# Exploring a nanobody interface with a YdhG-like protein

The target is a YdhG-like domain-containing protein from the Terrabacteria group.

Target sequence: METFEEFLETIENPDHREQTKKVLDWVSESYPELGQRIGWNQPMFTHHGTFILAFSTSKKHLAVSPEKAGIDYFADEIRKAGHDHSKMLVRFPWGKPVDYELLGKMIEFNIKDKAECTTFWRK

Starting nanobody, numbered sequentially along the chain: QLQLVESGGGLVQAGGSLRLSCTASGSPDSMGWFRQGPGKEREFVAVIRLSIDYTYYVDSVKGRFTISRDNAKNTLYLQMNSLKSEDTAVYYCAARLLSYGSLSYWGKGTRVTVSS

In silico complex, binder last:
Amino acid sequence: METFEEFLETIENPDHREQTKKVLDWVSESYPELGQRIGWNQPMFTHHGTFILAFSTSKKHLAVSPEKAGIDYFADEIRKAGHDHSKMLVRFPWGKPVDYELLGKMIEFNIKDKAECTTFWRK
Amino acid sequence: QLQLVESGGGLVQAGGSLRLSCTASGSPDSMGWFRQGPGKEREFVAVIRLSIDYTYYVDSVKGRFTISRDNAKNTLYLQMNSLKSEDTAVYYCAARLLSYGSLSYWGKGTRVTVSS
Repeated sequence: METFEEFLETIENPDHREQTKKVLDWVSESYPELGQRIGWNQPMFTHHGTFILAFSTSKKHLAVSPEKAGIDYFADEIRKAGHDHSKMLVRFPWGKPVDYELLGKMIEFNIKDKAECTTFWRK
Repeated sequence: QLQLVESGGGLVQAGGSLRLSCTASGSPDSMGWFRQGPGKEREFVAVIRLSIDYTYYVDSVKGRFTISRDNAKNTLYLQMNSLKSEDTAVYYCAARLLSYGSLSYWGKGTRVTVSS
């Protein structure tokens, strides 16, 4: 798997595919400074060779990861908004709005916090 | 709604300079410049992320273009130096608000023509 289009084609439910495409397009258009790659068969956004944000899908939700540090930094906001989350993921159930404000905050946090990062992942 | 008005486009000789301005009717979280050259798709030029005090430029303009903002005037600037014929385009100001679903807003554009 090499492209975001190939990833989208693996999503069987057409409504889930369309919503996921909207979110990926939104990140691309809103943060054109970010690079794009596939890692672990998932769409990833990068900056200066470092990981910023990734998406994955399940039958129940669209999931986003800003690394553990991004989850930790926004933990109170995530809970206050009522989003399901783990150590590494925030989950947006299909059929409910994606929290674009949170996505933007996570992206910008990582751009700033990883400005001096020289490795793909935080150490 | 956020409104954006660009100005400062015109005709300039290669090697010359222009300064573009974009006045916003509100307080966006990010502002930037895009351009569309003849027969080309719109491309990213530069952005300022105000909340994290961050700027970024596409490689083709690094060292020649400077993005800046006057917060008191709600005005974004693009100082364009050492202009090349390849810089000929309609330049669009863009802005984004994180609130309200992170909406993006665009100006009508200002035309820059670089003659050789």

Every structure and outcome here comes from computational prediction, with no binding measured in an experiment.

## Around target S30, Y31 and E108

Trial 1: What do S30Q and S51Y do to the starting nanobody?

Prediction: The variant is far less likely to bind, by the model. Binder Q30 gains hydrogen bonds to target Y31 and E108, but binder Y51 only grazes E108, losing the serine's hydrogen bond. A bulky ring may suit position 51 poorly, though either substitution could be responsible.

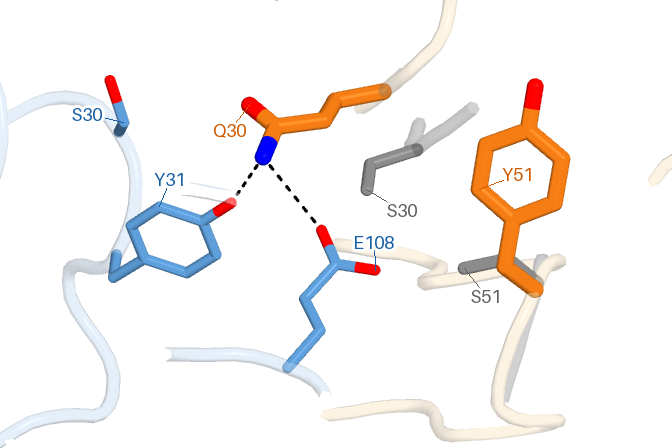
S30Q and S51Y near target S30, Y31 and E108, with old side chains gray, new ones orange and target residues blue. Dashes in these pictures mark polar contacts in a single prediction; a bond that most other predictions lack is treated as absent in the text.

Trial 2: How does the starting nanobody respond to S51T and R96Y?

Prediction: It is predicted to bind more tightly, and this variant becomes the current lead. Threonine, another small hydroxyl side chain, preserves the hydrogen bond to target E108. Binder Y96 still rests against target S30 but gives up arginine's contacts with target Y31 and salt bridge to E108, while binder F44 gains contact with target E33. These changes do not readily explain the gain.

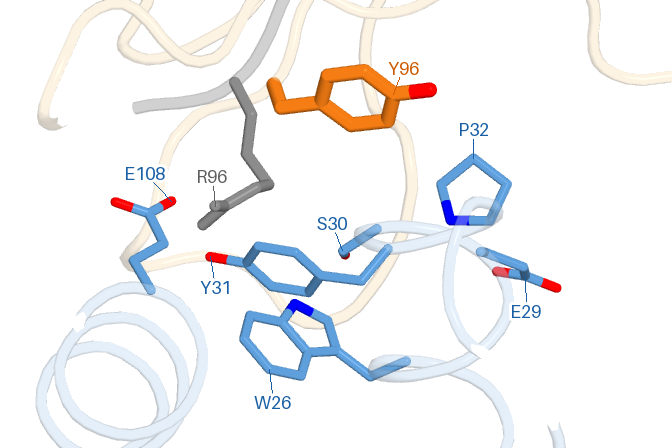
R96Y among target W26, E29, S30, Y31, P32 and E108.

Trial 3: What happens when the current lead takes R49W and Y56T?

Prediction: Binding is expected to be much weaker. In the lead, R49 forms a salt bridge with target E33, hydrogen-bonds to the backbone of target S30 and lies against target Y31. Binder Y56 touches target E33 and H47. The variant cannot be placed reliably, so its contacts are unknown, but losing arginine's charge is a plausible cause.

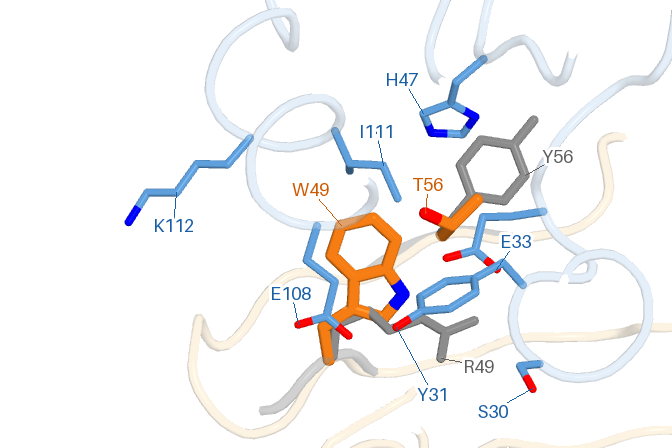
R49W and Y56T, with the variant overlaid on the earlier pose, near target S30, Y31, E33 and H47.

## The long binder loop and target W26

Trial 4: What does adding a methyl group through G101A do?

Prediction: The nanobody is predicted to bind more weakly than the current lead. Binder G101 has no lasting target contact, whereas A101 touches target Y100 and makes a backbone hydrogen bond to target W26. The added contacts leave the decline unexplained.

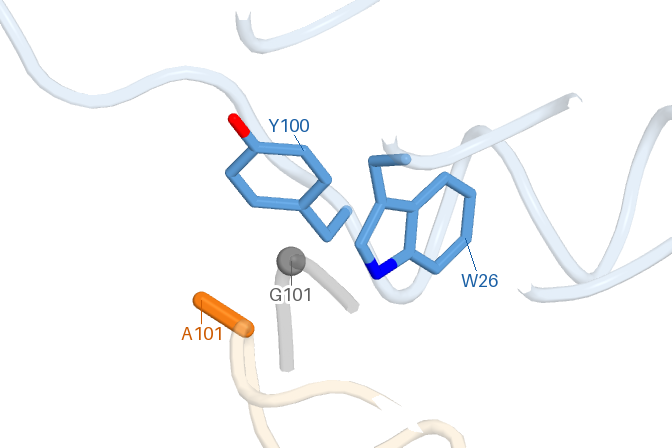
G101A beside target W26 and Y100.

Trial 5: How do larger side chains, G101M and S102F, fare in this loop?

Prediction: By the model, binding becomes less likely. Binder M101 finds no stable partner, like the glycine before it, while F102 settles against target W26, which serine only brushed. An unpartnered hydrophobic methionine or lost glycine flexibility might outweigh that aromatic contact.

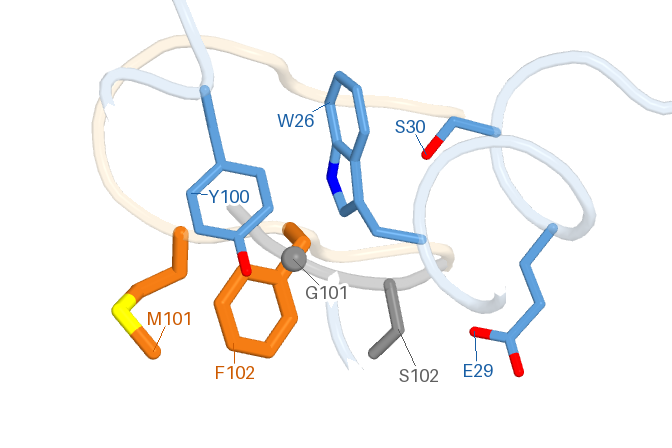
G101M and S102F near target W26, E29, S30 and Y100.

## The target's acidic E33 and E108

Trial 6: What is the effect of R49H alone?

Prediction: This variant is predicted to bind far more weakly. Histidine touches target Y31 and E33 and hydrogen-bonds to E33, but the salt bridge and the bond to target S30's backbone disappear. Binder L98 also leaves target G104. Shorter and mostly neutral, histidine probably lacks the reach and charge this site favors.

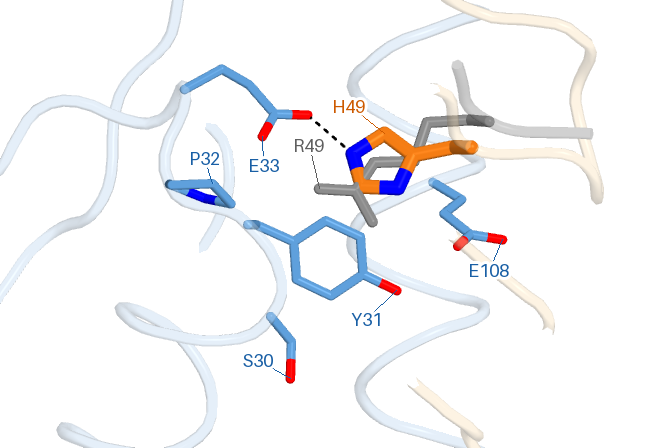
R49H beside target S30, Y31, P32 and E33.

Trial 7: What comes of placing a positive charge on the binder with S30K?

Prediction: The model makes binding much less likely. The original serine only skims target E108. Lysine could in principle pair with that acid, but the variant has no dependable bound arrangement, so contacts cannot explain the drop.

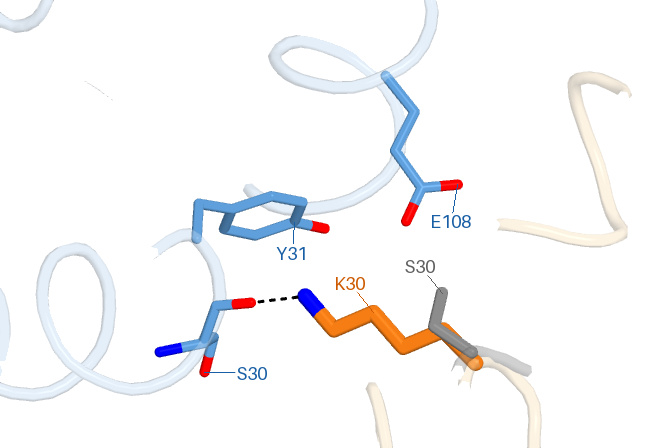
Binder S30K near target S30, Y31 and E108.

Trial 8: How do T51P and G101A behave together?

Prediction: Much weaker binding is expected. Proline has no hydroxyl, and position 51 loses its hydrogen bond to target E108, while binder A101 again touches target Y100. Since G101A alone costs less, proline probably adds to the damage through the missing bond or its constrained backbone.

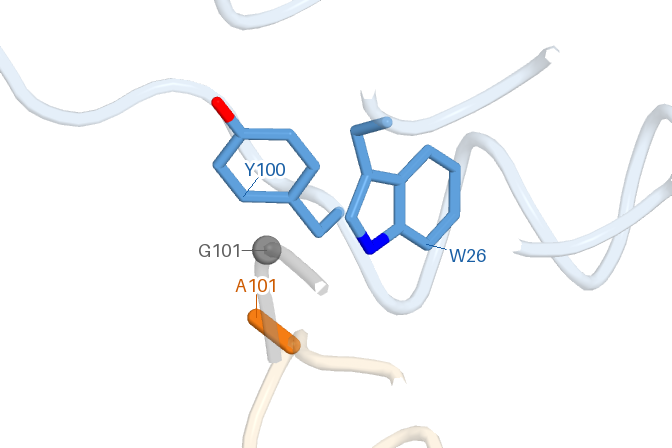
G101A near target W26 and Y100, with the old binder overlaid on the new pose.

## Target H47 and the long binder loop

Trial 9: What follows from exchanging binder rings through Y54H and Y100F?

Prediction: The variant is about as likely to bind, by the model, and the current lead stays. Binder H54 reproduces tyrosine's hydrogen bond to target H47 and its contact with target H47 and I111, suggesting that either polar ring serves. Binder position 100 has no persistent target contact before or after.

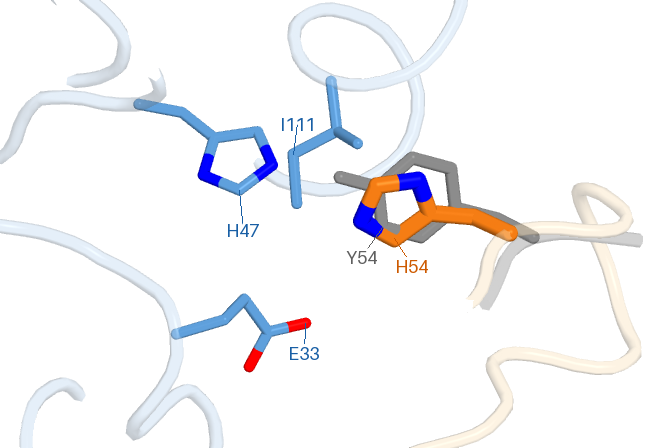
Y54H beside target E33, H47 and I111.

Trial 10: What difference does S99T make?

Prediction: Computed binding is essentially unchanged, and the substitution is not kept. Binder S99 has no regular partner on the target, and threonine just reaches target E101. Binder Y56 also picks up contact with target H48, with no evident benefit.

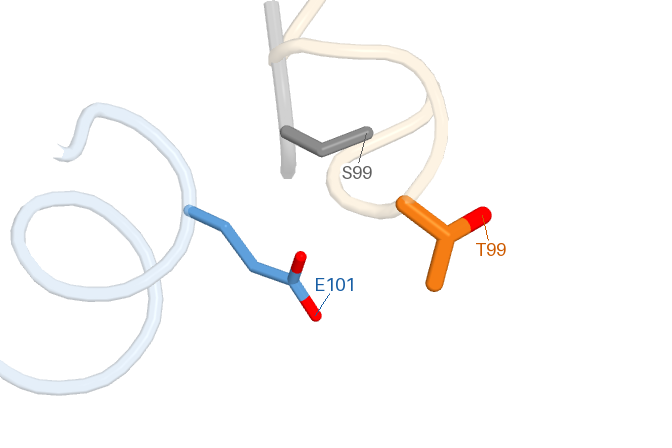
S99T near target E101, with the old binder overlaid on the new pose.

Trial 11: How does the pairing of Y56T and S102R compare?

Prediction: It is predicted to bind about as tightly, so the current lead stands. Binder T56 retains contact with target E33 and H47 and hydrogen-bonds to H47, as binder Y54 loses its own bond there. Binder R102 meets target W26 more fully than serine, and binder V47 and Y54 gain contact with target E33 and A115, respectively. This tolerance of Y56T points toward R49W as the main problem in trial 3.

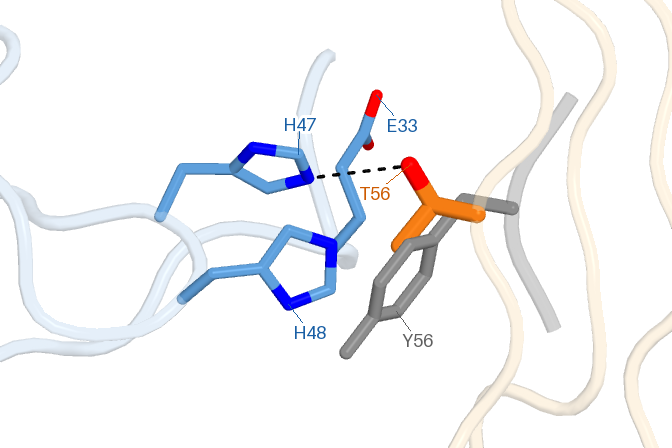
Y56T beside target E33, H47 and H48.

Trial 12: What if S102R comes with Y100P instead?

Prediction: Now the nanobody is less likely to bind, by the model. Neither new residue holds a target contact, and binder Y54 stops resting against target H47. Contacts appear elsewhere: binder I52's backbone bonds to target K112, binder Y96 meets target P32, and binder L103 meets target W26. Proline may reshape the loop unfavorably, although its effect is not isolated.

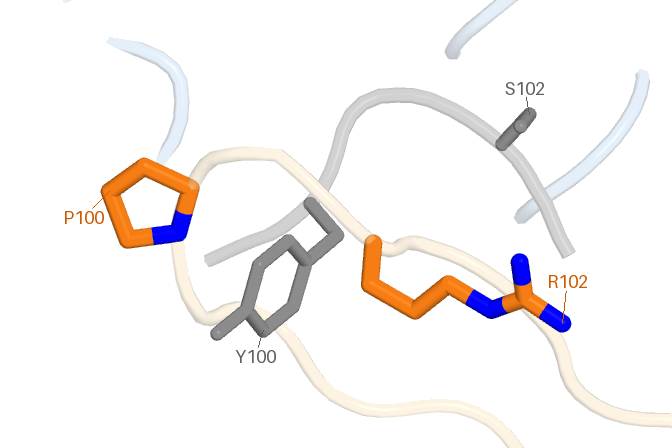
Y100P and S102R, with the old binder overlaid on the new pose.

## The target stretch from E29 to E33

Trial 13: What happens with L103W?

Prediction: Tighter binding is predicted, and W103 joins T51 and Y96 in the current lead. Where leucine has no consistent target contact, tryptophan lies against target S30 and hydrogen-bonds to the backbone of target E29 and S30. Its longer reach and ring NH plausibly suit the carbonyls at this helix end, outweighing a lost contact between binder F34 and target P32.

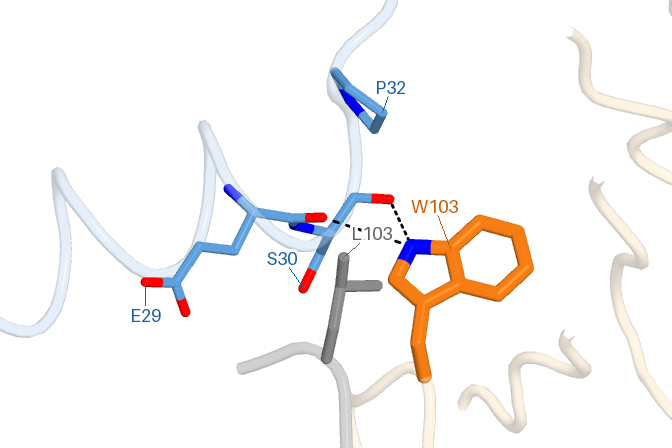
L103W beside target E29, S30 and P32.

Trial 14: How does the current lead respond to R49F?

Prediction: It becomes far less likely to bind, by the model, and no reliable placement emerges. Phenylalanine's side chain can supply neither arginine's salt bridge to target E33 nor its hydrogen bond to the backbone of target S30. As with tryptophan and histidine, a ring seems a poor substitute for a long, positively charged side chain.

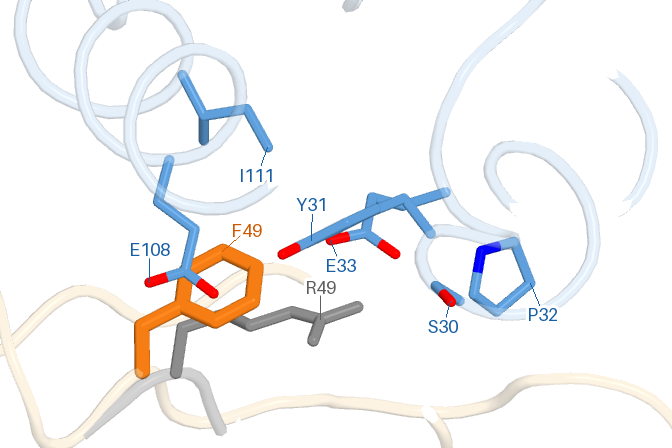
R49F near target S30, Y31, P32 and E33.

## Target I111 and the histidine pair

Trial 15: What does I52K do?

Prediction: The variant is predicted to bind much more weakly. Isoleucine nestles against target E108, I111 and K112, whereas lysine keeps none of these contacts, and binder T51 loses its bond to E108 too. The site appears to favor compact hydrophobic packing despite its charged residues, and target K112 may repel the lysine.

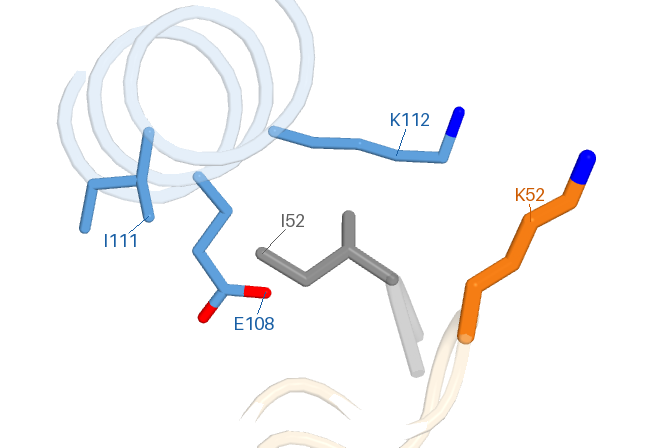
I52K beside target E108, I111 and K112.

Trial 16: What is the result of trading a ring for an amide with Y56Q?

Prediction: Modelled binding stays about level, and the current lead keeps Y56. Glutamine maintains contact with target E33 and H47 and adds a hydrogen bond to target H48, while binder V47 reaches target E33. Together with Y56T, this suggests that position 56 does not require an aromatic ring.

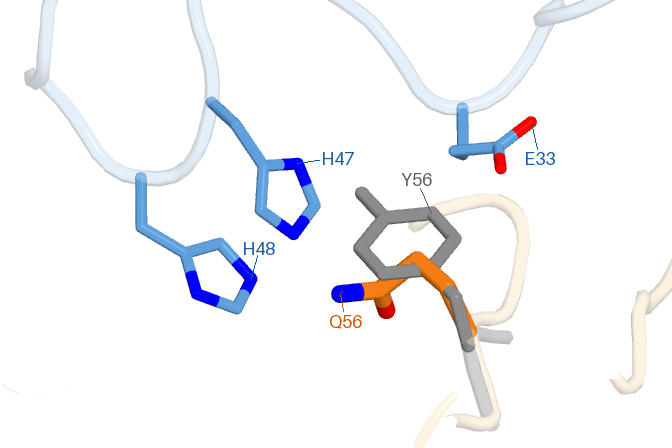
Y56Q beside target E33, H47 and H48.

## Across the target helices bearing W26 and G104

Trial 17: How do Y96N and L98Y fare together?

Prediction: By the model, the pair makes binding far less likely. In the current lead, Y96 hydrogen-bonds to target S30 and lies against target S30 and Y31, but asparagine hardly reaches S30. Binder Y98 keeps leucine's contact with target G104 and adds target E101 and E108, hydrogen-bonding to the latter. Binder S102 also gains contacts with target E29 and S30.

However, binder G101 loses the backbone hydrogen bond it makes to target W26 in this lead, and binder W103 loses its bond to target S30. The loop may be shifting away from more useful interactions, with either substitution a possible cause.

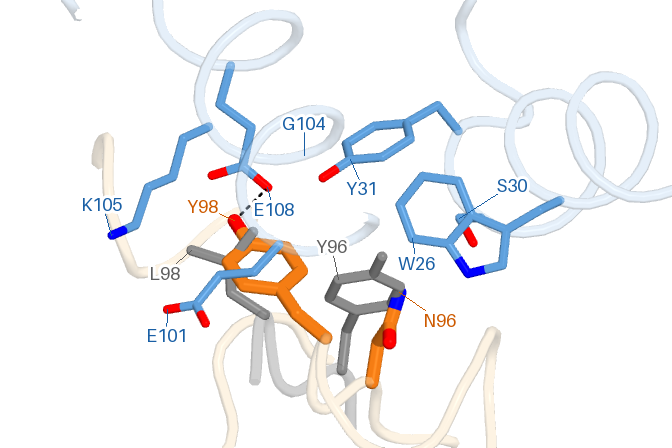
Y96N and L98Y among target W26, S30, Y31, E101, G104 and E108.

Trial 18: What do T55I and G101A do in combination?

Prediction: The nanobody is predicted to bind more tightly, and both substitutions enter the current lead. Binder A101 keeps the backbone bond to target W26 and adds packing against target W26 and Y100, although binder W103 no longer leans on target S30. Position 55 has no sustained target contact with either side chain.

G101A alone was unfavorable in trial 4. Binder W103 may now position the loop to suit a methyl group, or I55 may help indirectly, and this trial cannot separate those explanations.

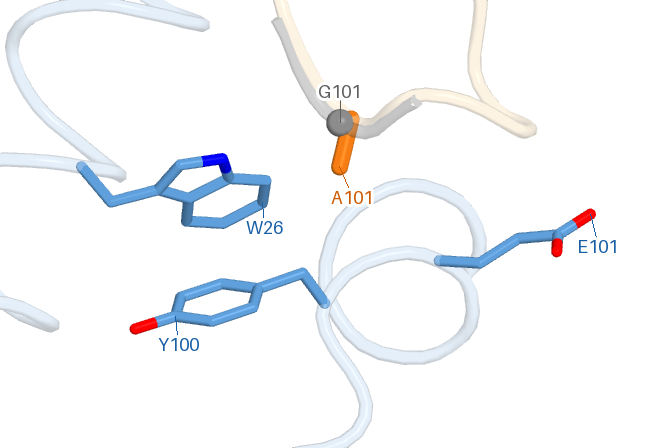
G101A near target W26, Y100 and E101.

Trial 19: What happens when Y96R restores the starting residue?

Prediction: Weaker binding is expected, so Y96 stays. Arginine still touches target S30 and Y31, exchanging tyrosine's hydrogen bond to S30 for one to Y31 and a salt bridge with target E108. Yet binder A101 loses its packing against target W26 and Y100, and binder W103 loses its bond to target S30. Tyrosine seems to support the neighboring loop contacts better.

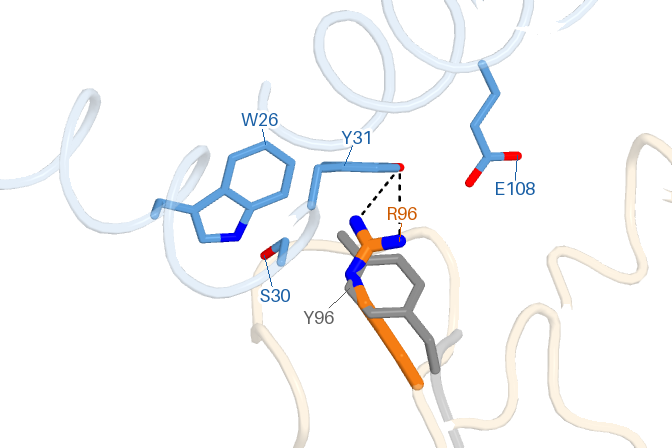
Y96R among target W26, S30, Y31 and E108.

## The whole interface

The best design overall comes from trial 18 and carries S51T, T55I, R96Y, G101A and L103W. It is predicted to bind far more tightly than the starting nanobody, and its interface is modelled with confidence.

Final sequence: QLQLVESGGGLVQAGGSLRLSCTASGSPDSMGWFRQGPGKEREFVAVIRLTIDYIYYVDSVKGRFTISRDNAKNTLYLQMNSLKSEDTAVYYCAAYLLSYASWSYWGKGTRVTVSS

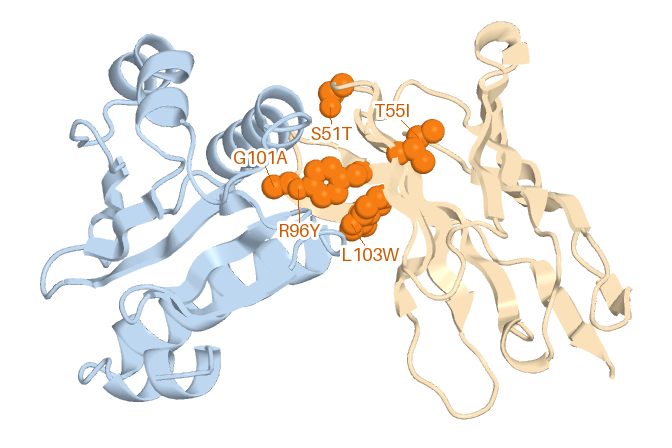
The final complex, with the target pale blue, the binder pale orange and side chains that differ from the start shown as orange spheres.

The predictions most clearly favor a binder anchored at positions 49, 51 and 52. They prefer arginine at 49 to link target E33 with the backbone of target S30, a small hydroxyl side chain at 51 for target E108, and hydrophobic isoleucine at 52 against target E108, I111 and K112.

In the long binder loop, they favor Y96 against target S30 and Y31, and W103 bonding to the backbone of target E29 and S30, with L98 retained over target G104. Binder A101 fits against target W26 and Y100, but is favored only in the design that also has I55 and W103. Around target H47 there appears to be more freedom: binder position 54 accepts tyrosine or histidine, and 56 accepts tyrosine, glutamine or threonine. Binder F44 covers target P32 and E33, though no trial varies it.

The predictions argue against rings at binder position 49 and lysine at 30 or 52. With less certainty, because the substitutions come in pairs, they also discourage proline or tyrosine at 51, proline at 100, bulky residues at both 101 and 102, and N96 with Y98. Above all, they favor additions that preserve the surrounding interface, since a new hydrogen bond or salt bridge can accompany weaker predicted binding when neighboring contacts give way.